Q: The target is an HTH arsR-type domain-containing protein from Actinophytocola sp., and the binder is a 93-residue minibinder.

Target sequence: MDHDEVAERRFDVSRALDNRVRLAVLCALAAGDVPVADLVERMGGTVPGHLTVLRAAGLVDTGLAGRVRLASLHVVALLRALDAVASVERQPSG

Starting binder sequence: SERERALHALFLFVALVVASLADSGMSEEEFMRKVDEIIRINRRAKSPEEAVREIAKILSDEIIEDVIAVLEEYEEARPFVKALKAILERRRR

This is the structural model for those sequences.
């Protein structure tokens, strides 16, 4: 794999994850696919733009009937790893 | 705050590590074992700096180099970049 190509993918992933709405979308998808309309209802009209960023980074995919899902088992594992970091943030000791 | 920046930098570091492991050509079983170890490290680490040092122990030099290349763009990750470079220097001897 070309070194420049690998580096570009890693920048895409880091940028895609550097947004709280996009993280909320990914968390919502952890339990299964969700229609775009339901994500918009829960999180607002910026969701379609966020999905474009997530798709470009290879984190989500659009399936039948406009349902959004996590793109792969690697993405599921990524979210598990990030949850271990984020759960410390959500439950501060002080 | 400095702590919040360090936690954000750890978040980016973990994301980059897992993405790099996914692209490394390892088997799915080995990938999942590495992810499970990263999770264990994050749950027990007393600081983001400790987590980075412990995670680096299970990474190849190639993955560490790739992660450094991206992290150098983030000011909040400077302490991590310094630590990762020191680890690579020790391994090259």
């Amino acid at each position: 794999m070309d070194h420049d190509e690998v580096a570009e993918r890693r920048f895409d992933v880091s940028r895609a994850l550097d947004n709280r709405v996009r993280l909320a979308v990914l968390c919502a998808l952890a339990a299964g696919d969700v229609p775009v309309a339901d994500l918009v209802e829960r999180m607002g009209g910026t969701v379609p733009g966020h999905l474009t960023v997530l798709r470009a980074a290879g984190l989500v995919d659009t399936g039948l009937a406009g349902r959004v899902r996590l793109a792969s088992l690697h993405v599921v594992a990524l979210l598990r790893a990030l949850d271990a970091v984020a759960s410390v943030e959500r439950q501060p000791s002080g | 705050s400095e702590r919040e920046r360090a936690l954000h930098a750890l978040f980016l570091f973990v994301a980059l590590v897992v993405a790099s492991l996914a692209d490394s050509g390892m088997s799915e079983e080995e990938f999942m074992r590495k992810v499970d170890e990263i999770i264990r490290i994050n749950r027990r680490a007393k600081s983001p700096e400790e987590a980075v040092r412990e995670i680096a122990k299970i990474l190849s030099d190639e993955i560490i180099e790739d992660v450094i290349a991206v992290l150098e763009e983030y000011e909040e990750a400077r302490p991590f970049v310094k630590a990762l470079k020191a680890i690579l220097e020790r391994r090259r001897r």

Where do they meet?

A: The binder's first, second and fourth helices lie against a mostly helical target surface, including Arg10 to Leu23 and His74 to Glu89. All structures here, and all verdicts on whether binding rises, falls or holds, are computed rather than measured.

Q: Each round alters the incumbent, the best binder so far. In the second helix, Ile39Glu replaces a residue resting against target Arg80, Ala81 and Ala84. Would this variant bind less well than the starting design?

A: Yes, less well, by prediction. Glutamate keeps only the Ala84 contact, probably because a charged group suits this alanine-rich surface poorly.

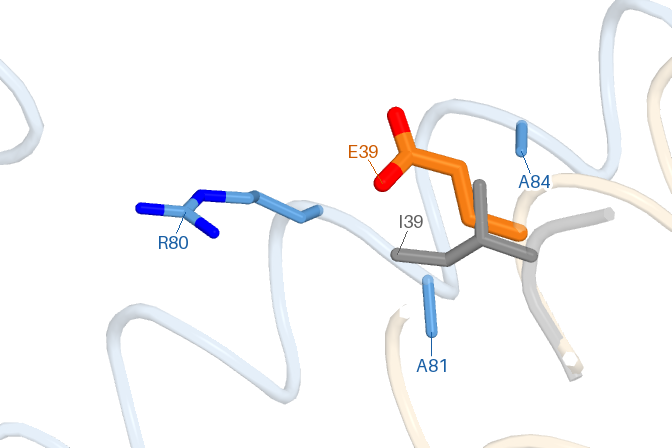
Ile39Glu beside target Arg80, Ala81 and Ala84, with the old side chain gray, the new one orange and target residues blue. Throughout, dashed lines are the polar contacts of just the one model drawn; only those that persist from model to model count as bonds in the text.

Q: Phe31Lys and Ile38Ser share that helix. Phe31 meets target His74 and Ala77, while Ile38 grazes Ala81. Is binding lost?

A: Yes, predicted binding declines sharply, and no reliable bound arrangement emerges. Removing two hydrophobic side chains may undermine the interface or the binder's fold, but neither can be singled out.

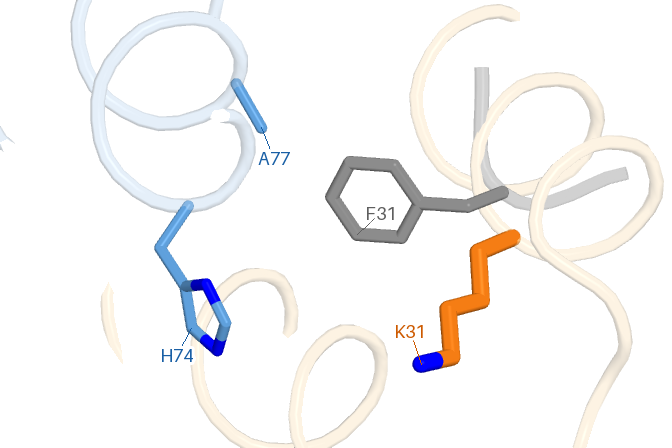
Phe31Lys with target His74 and Ala77.

Q: In the fourth helix, Glu73 lies against target Phe11. Could Glu73Arg give a tighter hold?

A: Yes, a much tighter predicted hold. Arginine keeps that contact and adds a salt bridge to target Glu8, so the charge reversal likely turns repulsion into attraction. This becomes the incumbent.

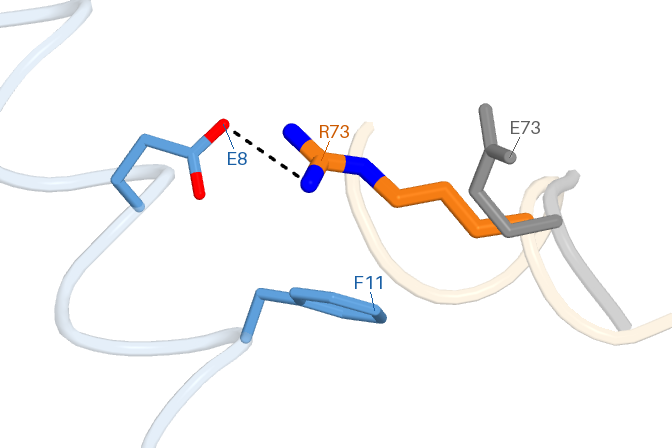
Glu73Arg with target Glu8 and Phe11.

Q: First-helix Asp23 forms a salt bridge with target Arg10, and second-helix Asn42 touches target Ala84 and Val88. Do Asp23Glu and Asn42Thr leave binding unchanged?

A: No, predicted binding goes up, and both carry forward. The longer Glu23 pairs with both Arg9 and Arg10, while Thr42 meets Ala84 and Val85. Binder Arg43 also gains a bridge to target Asp83, though binder Asp66 loses its bridge to Arg10. Either substitution could explain the gain.

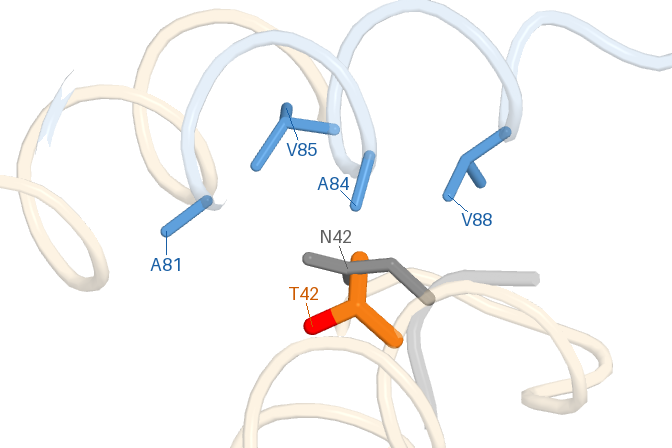
Asn42Thr with target Ala81, Ala84, Val85 and Val88.

Q: Glu28, in the second helix, has no lasting target contact. Would Glu28Asp bind better or worse than the incumbent?

A: Neither; the prediction is about the same. Aspartate hydrogen-bonds to target His74, apparently to little benefit, and is not kept.

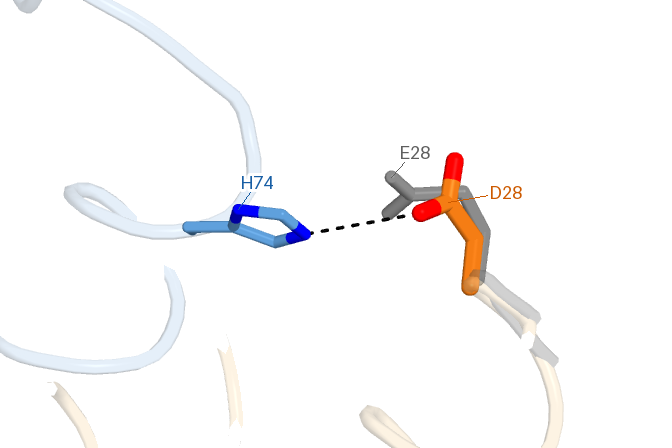
Glu28Asp with target His74.

Q: Next come Phe11Ile, Ser20Val and Arg73Phe. In the first helix, binder Phe11 nestles against target Leu17, Leu23 and Leu82, and Ser20 hydrogen-bonds to target Arg10. Arg73 pairs with target Glu8. Would this variant bind less well?

A: Yes, far less well in the prediction. Ile11 trades the leucines for Val85, Val20 touches Arg10 without a hydrogen bond, and Phe73 cannot form the salt bridge. Each loss may contribute.

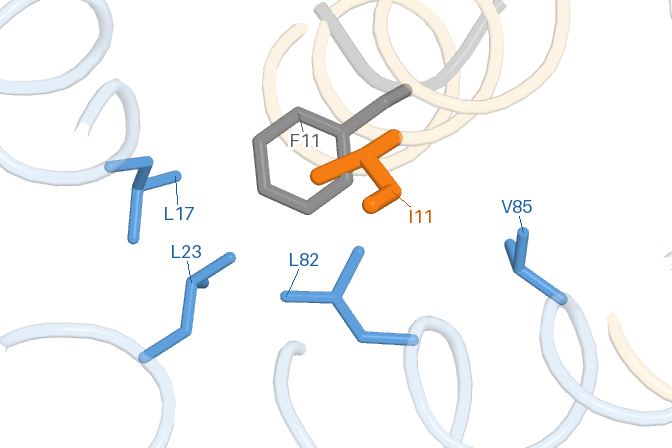
Phe11Ile with target Leu17, Leu23, Leu82 and Val85.

Q: Arg3Leu alters a first-helix residue with no steady contact, and Arg73His alters the partner of target Glu8. Is binding lost?

A: Yes, computed binding falls steeply. Leu3 makes no steady contact either, and His73 touches only target Phe11. Histidine is shorter and mostly uncharged, so the missing salt bridge is the likelier cause.

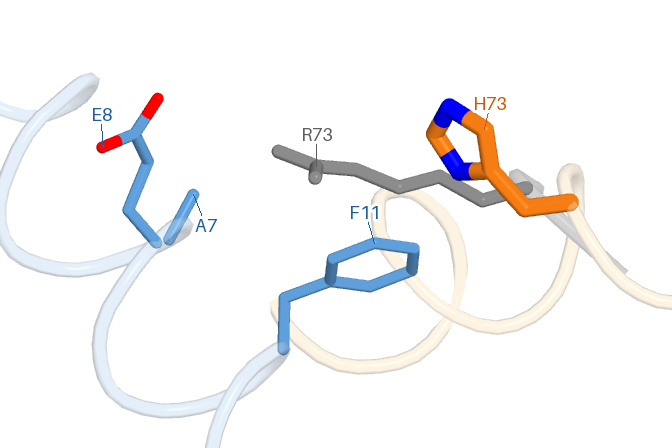
Arg73His with target Ala7, Glu8 and Phe11.

Q: First-helix Ala19 just brushes target Arg10, while Arg73 bridges to target Glu8. Could Ala19Leu with Arg73Glu tighten the hold?

A: No, the predicted hold is much looser. Leu19 settles against Arg10 and Val13, but restoring Glu73 breaks the bridge, which probably outweighs the added packing.

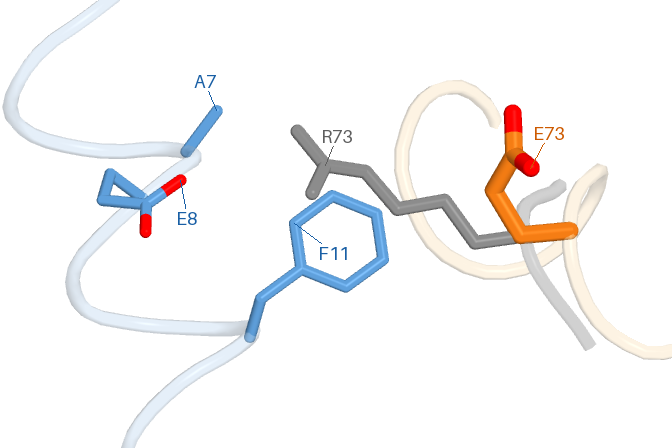
Arg73Glu with target Ala7, Glu8 and Phe11.

Q: Consider Phe11Tyr, Ser20Asp and Asp66Tyr. Binder Phe11 meets the three target leucines, Ser20 hydrogen-bonds to target Arg10, and fourth-helix Asp66 grazes that arginine. Is binding unchanged?

A: No, predicted binding goes far down. Tyr11 hydrogen-bonds to the Leu17 backbone but loses Leu23, Asp20 forms a salt bridge with Arg10, and Tyr66 reaches target His3 and Val6. A hydroxyl may fit badly among leucines, but these contacts do not clearly explain so large a drop.

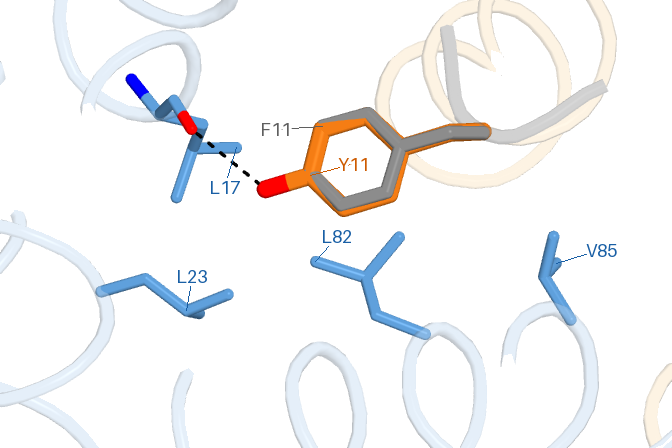
Phe11Tyr with target Leu17, Leu23, Leu82 and Val85.

Q: Phe11Asn, Leu16Ile and Arg73Val alter the binder's contacts with, respectively, the target's leucines, its Arg10 and Ser14, and its Glu8. Is the variant better or worse?

A: Far worse than the incumbent, as modelled. First-helix Ile16 keeps both partners, but Asn11 only skims the hydrophobic patch and Val73 has no salt bridge. Those two are the likelier causes.

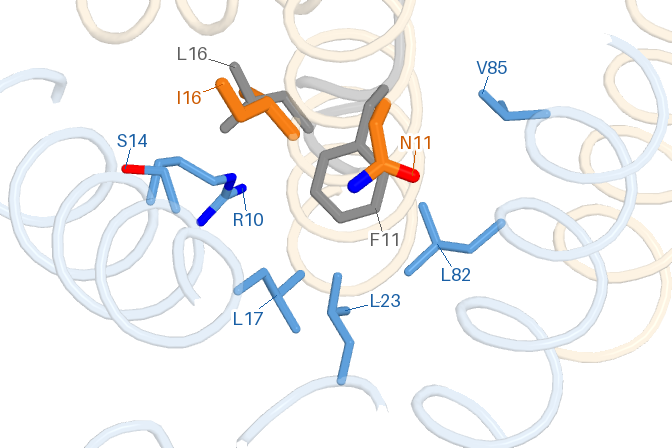
Phe11Asn and Leu16Ile with target Arg10, Ser14, Leu17, Leu23, Leu82 and Val85.

Q: Now take Leu7Ile, Val17Ala and Asp66Glu. In the binder's first helix, Leu7 touches target Val88 and Glu89, and Val17 has no steady contact. Asp66 grazes target Arg10. Would this variant bind less well?

A: No, it is predicted to bind better and becomes the incumbent. Ile7 keeps the same partners and Ala17 still has none, while Glu66 touches target Val6 and forms a salt bridge with Arg10. Glutamate's extra reach plausibly helps, though its effect is not isolated.

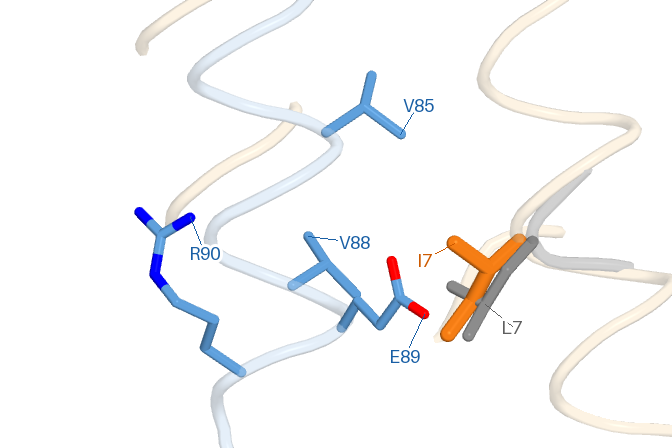
Leu7Ile with target Val85, Val88, Glu89 and Arg90.

Q: Binder Phe11 sits among the target leucines, Ser20 bonds to target Arg10, and second-helix Arg43 pairs with target Asp83 and touches Ala84. Is binding lost with Phe11Leu, Ser20Asn and Arg43Asp?

A: Yes, predicted binding declines greatly. Asn20 keeps the hydrogen bond, but Leu11 reaches only Leu82, and Asp43 loses the bridge. Poorer filling of the patch and like charges near Asp83 may both matter.

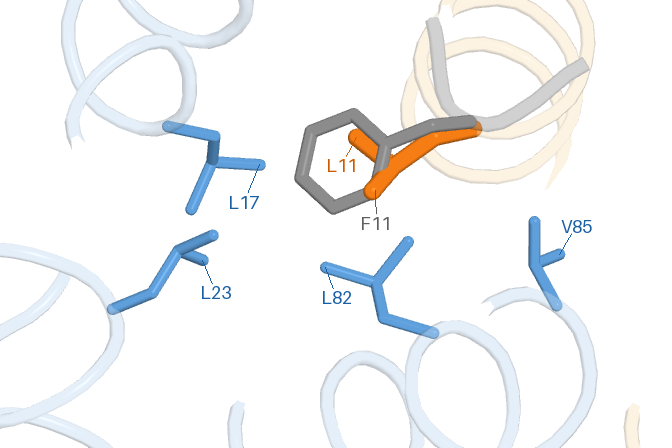
Phe11Leu with target Leu17, Leu23, Leu82 and Val85.

Q: First-helix Ala15 lightly touches target Leu17, Leu78 and Leu82. Could Ala15Arg give a tighter hold?

A: No, the computed hold is far looser. Arginine rests on Leu78, while binder Phe11 shifts from Leu17 and Leu23 to Val85 and Ala86. A bulky charged residue seems to crowd this hydrophobic spot.

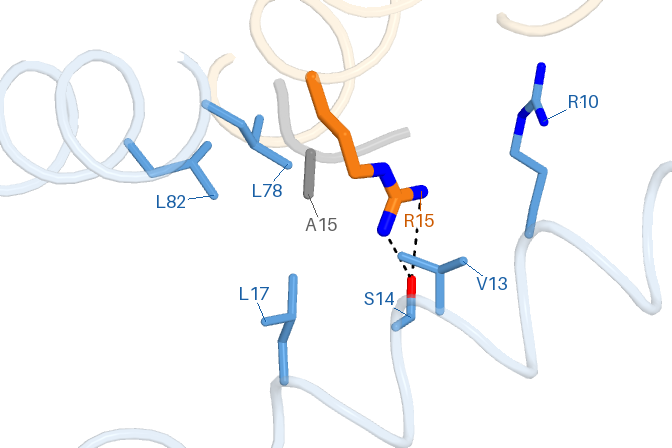
Ala15Arg with target Arg10, Val13, Ser14, Leu17, Leu78 and Leu82.

Q: Binder Ala17 has no steady contact, Thr42 meets target Ala84 and Val85, and Arg73 bridges to target Glu8. Do Ala17Val, Thr42Ser and Arg73Glu leave binding unchanged?

A: No, predicted binding drops a long way. Val17 adds no contact, Ser42 loses Val85, and Glu73 loses the bridge. The earlier isolated substitution at 73 makes that position the main suspect.

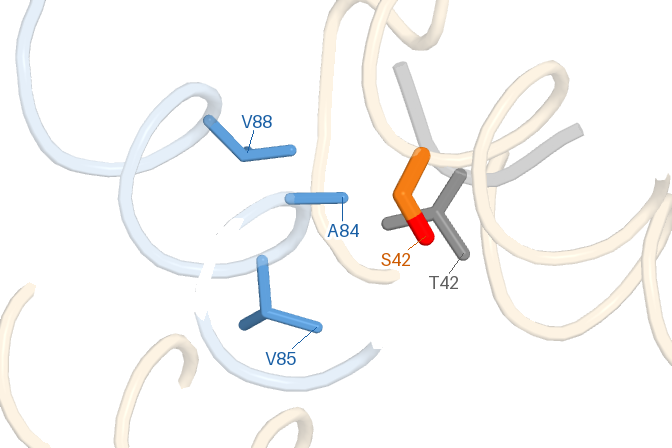
Thr42Ser with target Ala84, Val85 and Val88.

Q: Phe11Asp alone replaces the binder's ring against target Leu17, Leu23 and Leu82. Would it bind better or worse?

A: Far worse, by prediction. Aspartate leaves all three leucines and touches only Val85. With nothing else substituted, this suggests that the patch needs hydrophobic bulk and tolerates a small acid poorly.

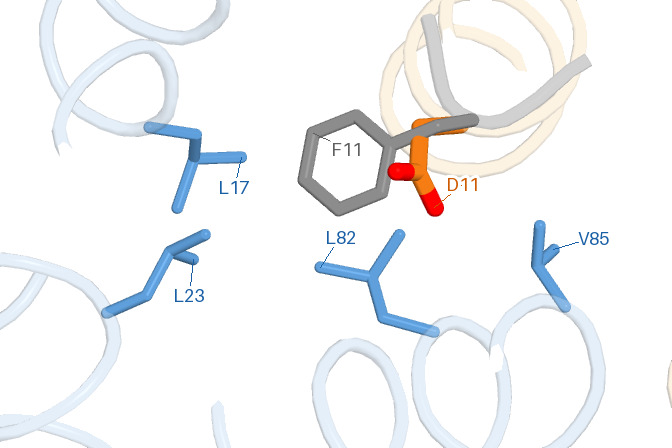
Phe11Asp with target Leu17, Leu23, Leu82 and Val85.

Q: Binder Ile7 touches target Val88 and Glu89, Ala19 brushes target Arg10 and Val13, and Arg73 pairs with target Glu8. Would Ile7Lys, Ala19Leu and Arg73Glu together bind less well?

A: Yes, the prediction is much weaker. Lys7 moves to Val85 and Ala86, hydrogen-bonding to the latter's backbone, and Leu19 presses against Arg10 and Val13. Neither appears to offset the lost Glu8 bridge.

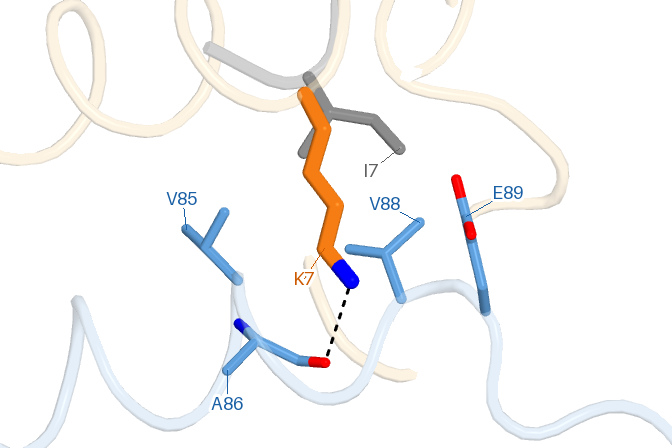
Ile7Lys with target Val85, Ala86, Val88 and Glu89.

Q: Which design is best overall?

A: The one carrying Leu7Ile, Val17Ala, Asp23Glu, Asn42Thr, Asp66Glu and Glu73Arg. It is predicted to bind far better than the start, with a confidently modelled interface.

Final binder sequence: SERERAIHALFLFVALAVASLAESGMSEEEFMRKVDEIIRITRRAKSPEEAVREIAKILSDEIIEEVIAVLERYEEARPFVKALKAILERRRR

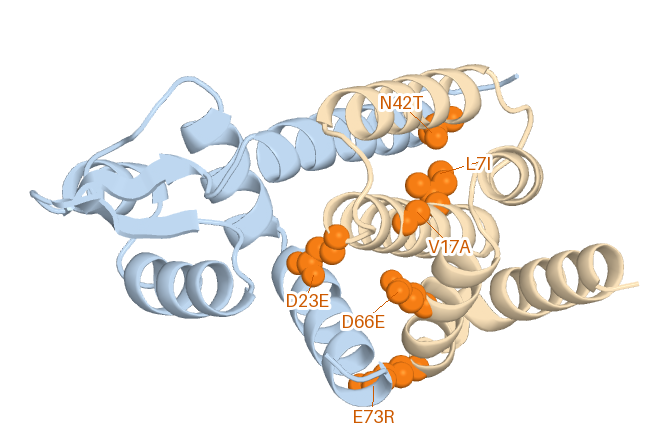
The whole final complex, target pale blue and binder pale orange, with side chains that differ from the start as orange spheres.

Q: What does this target want from a binder?

A: The predictions favor a hydrophobic center bordered by complementary charges. Single substitutions give the clearest support for four binder positions: Arg73 facing target Glu8, Phe11 against target Leu17, Leu23 and Leu82, a small Ala15 beside those leucines, and a nonpolar Ile39 over target Ala81 and Ala84.

Combined substitutions give more tentative support to binder Glu23 and Glu66 near target Arg10, Thr42 against target Ala84 and Val85, Arg43 opposite target Asp83, and Phe31 against target His74 and Ala77.

The predictions disfavor charge at binder positions 11 and 39, a bulky charged residue at 15, and an acid at 73. Every variant that gives up Phe11 or Arg73 fares far worse in the models, even when it gains contacts elsewhere.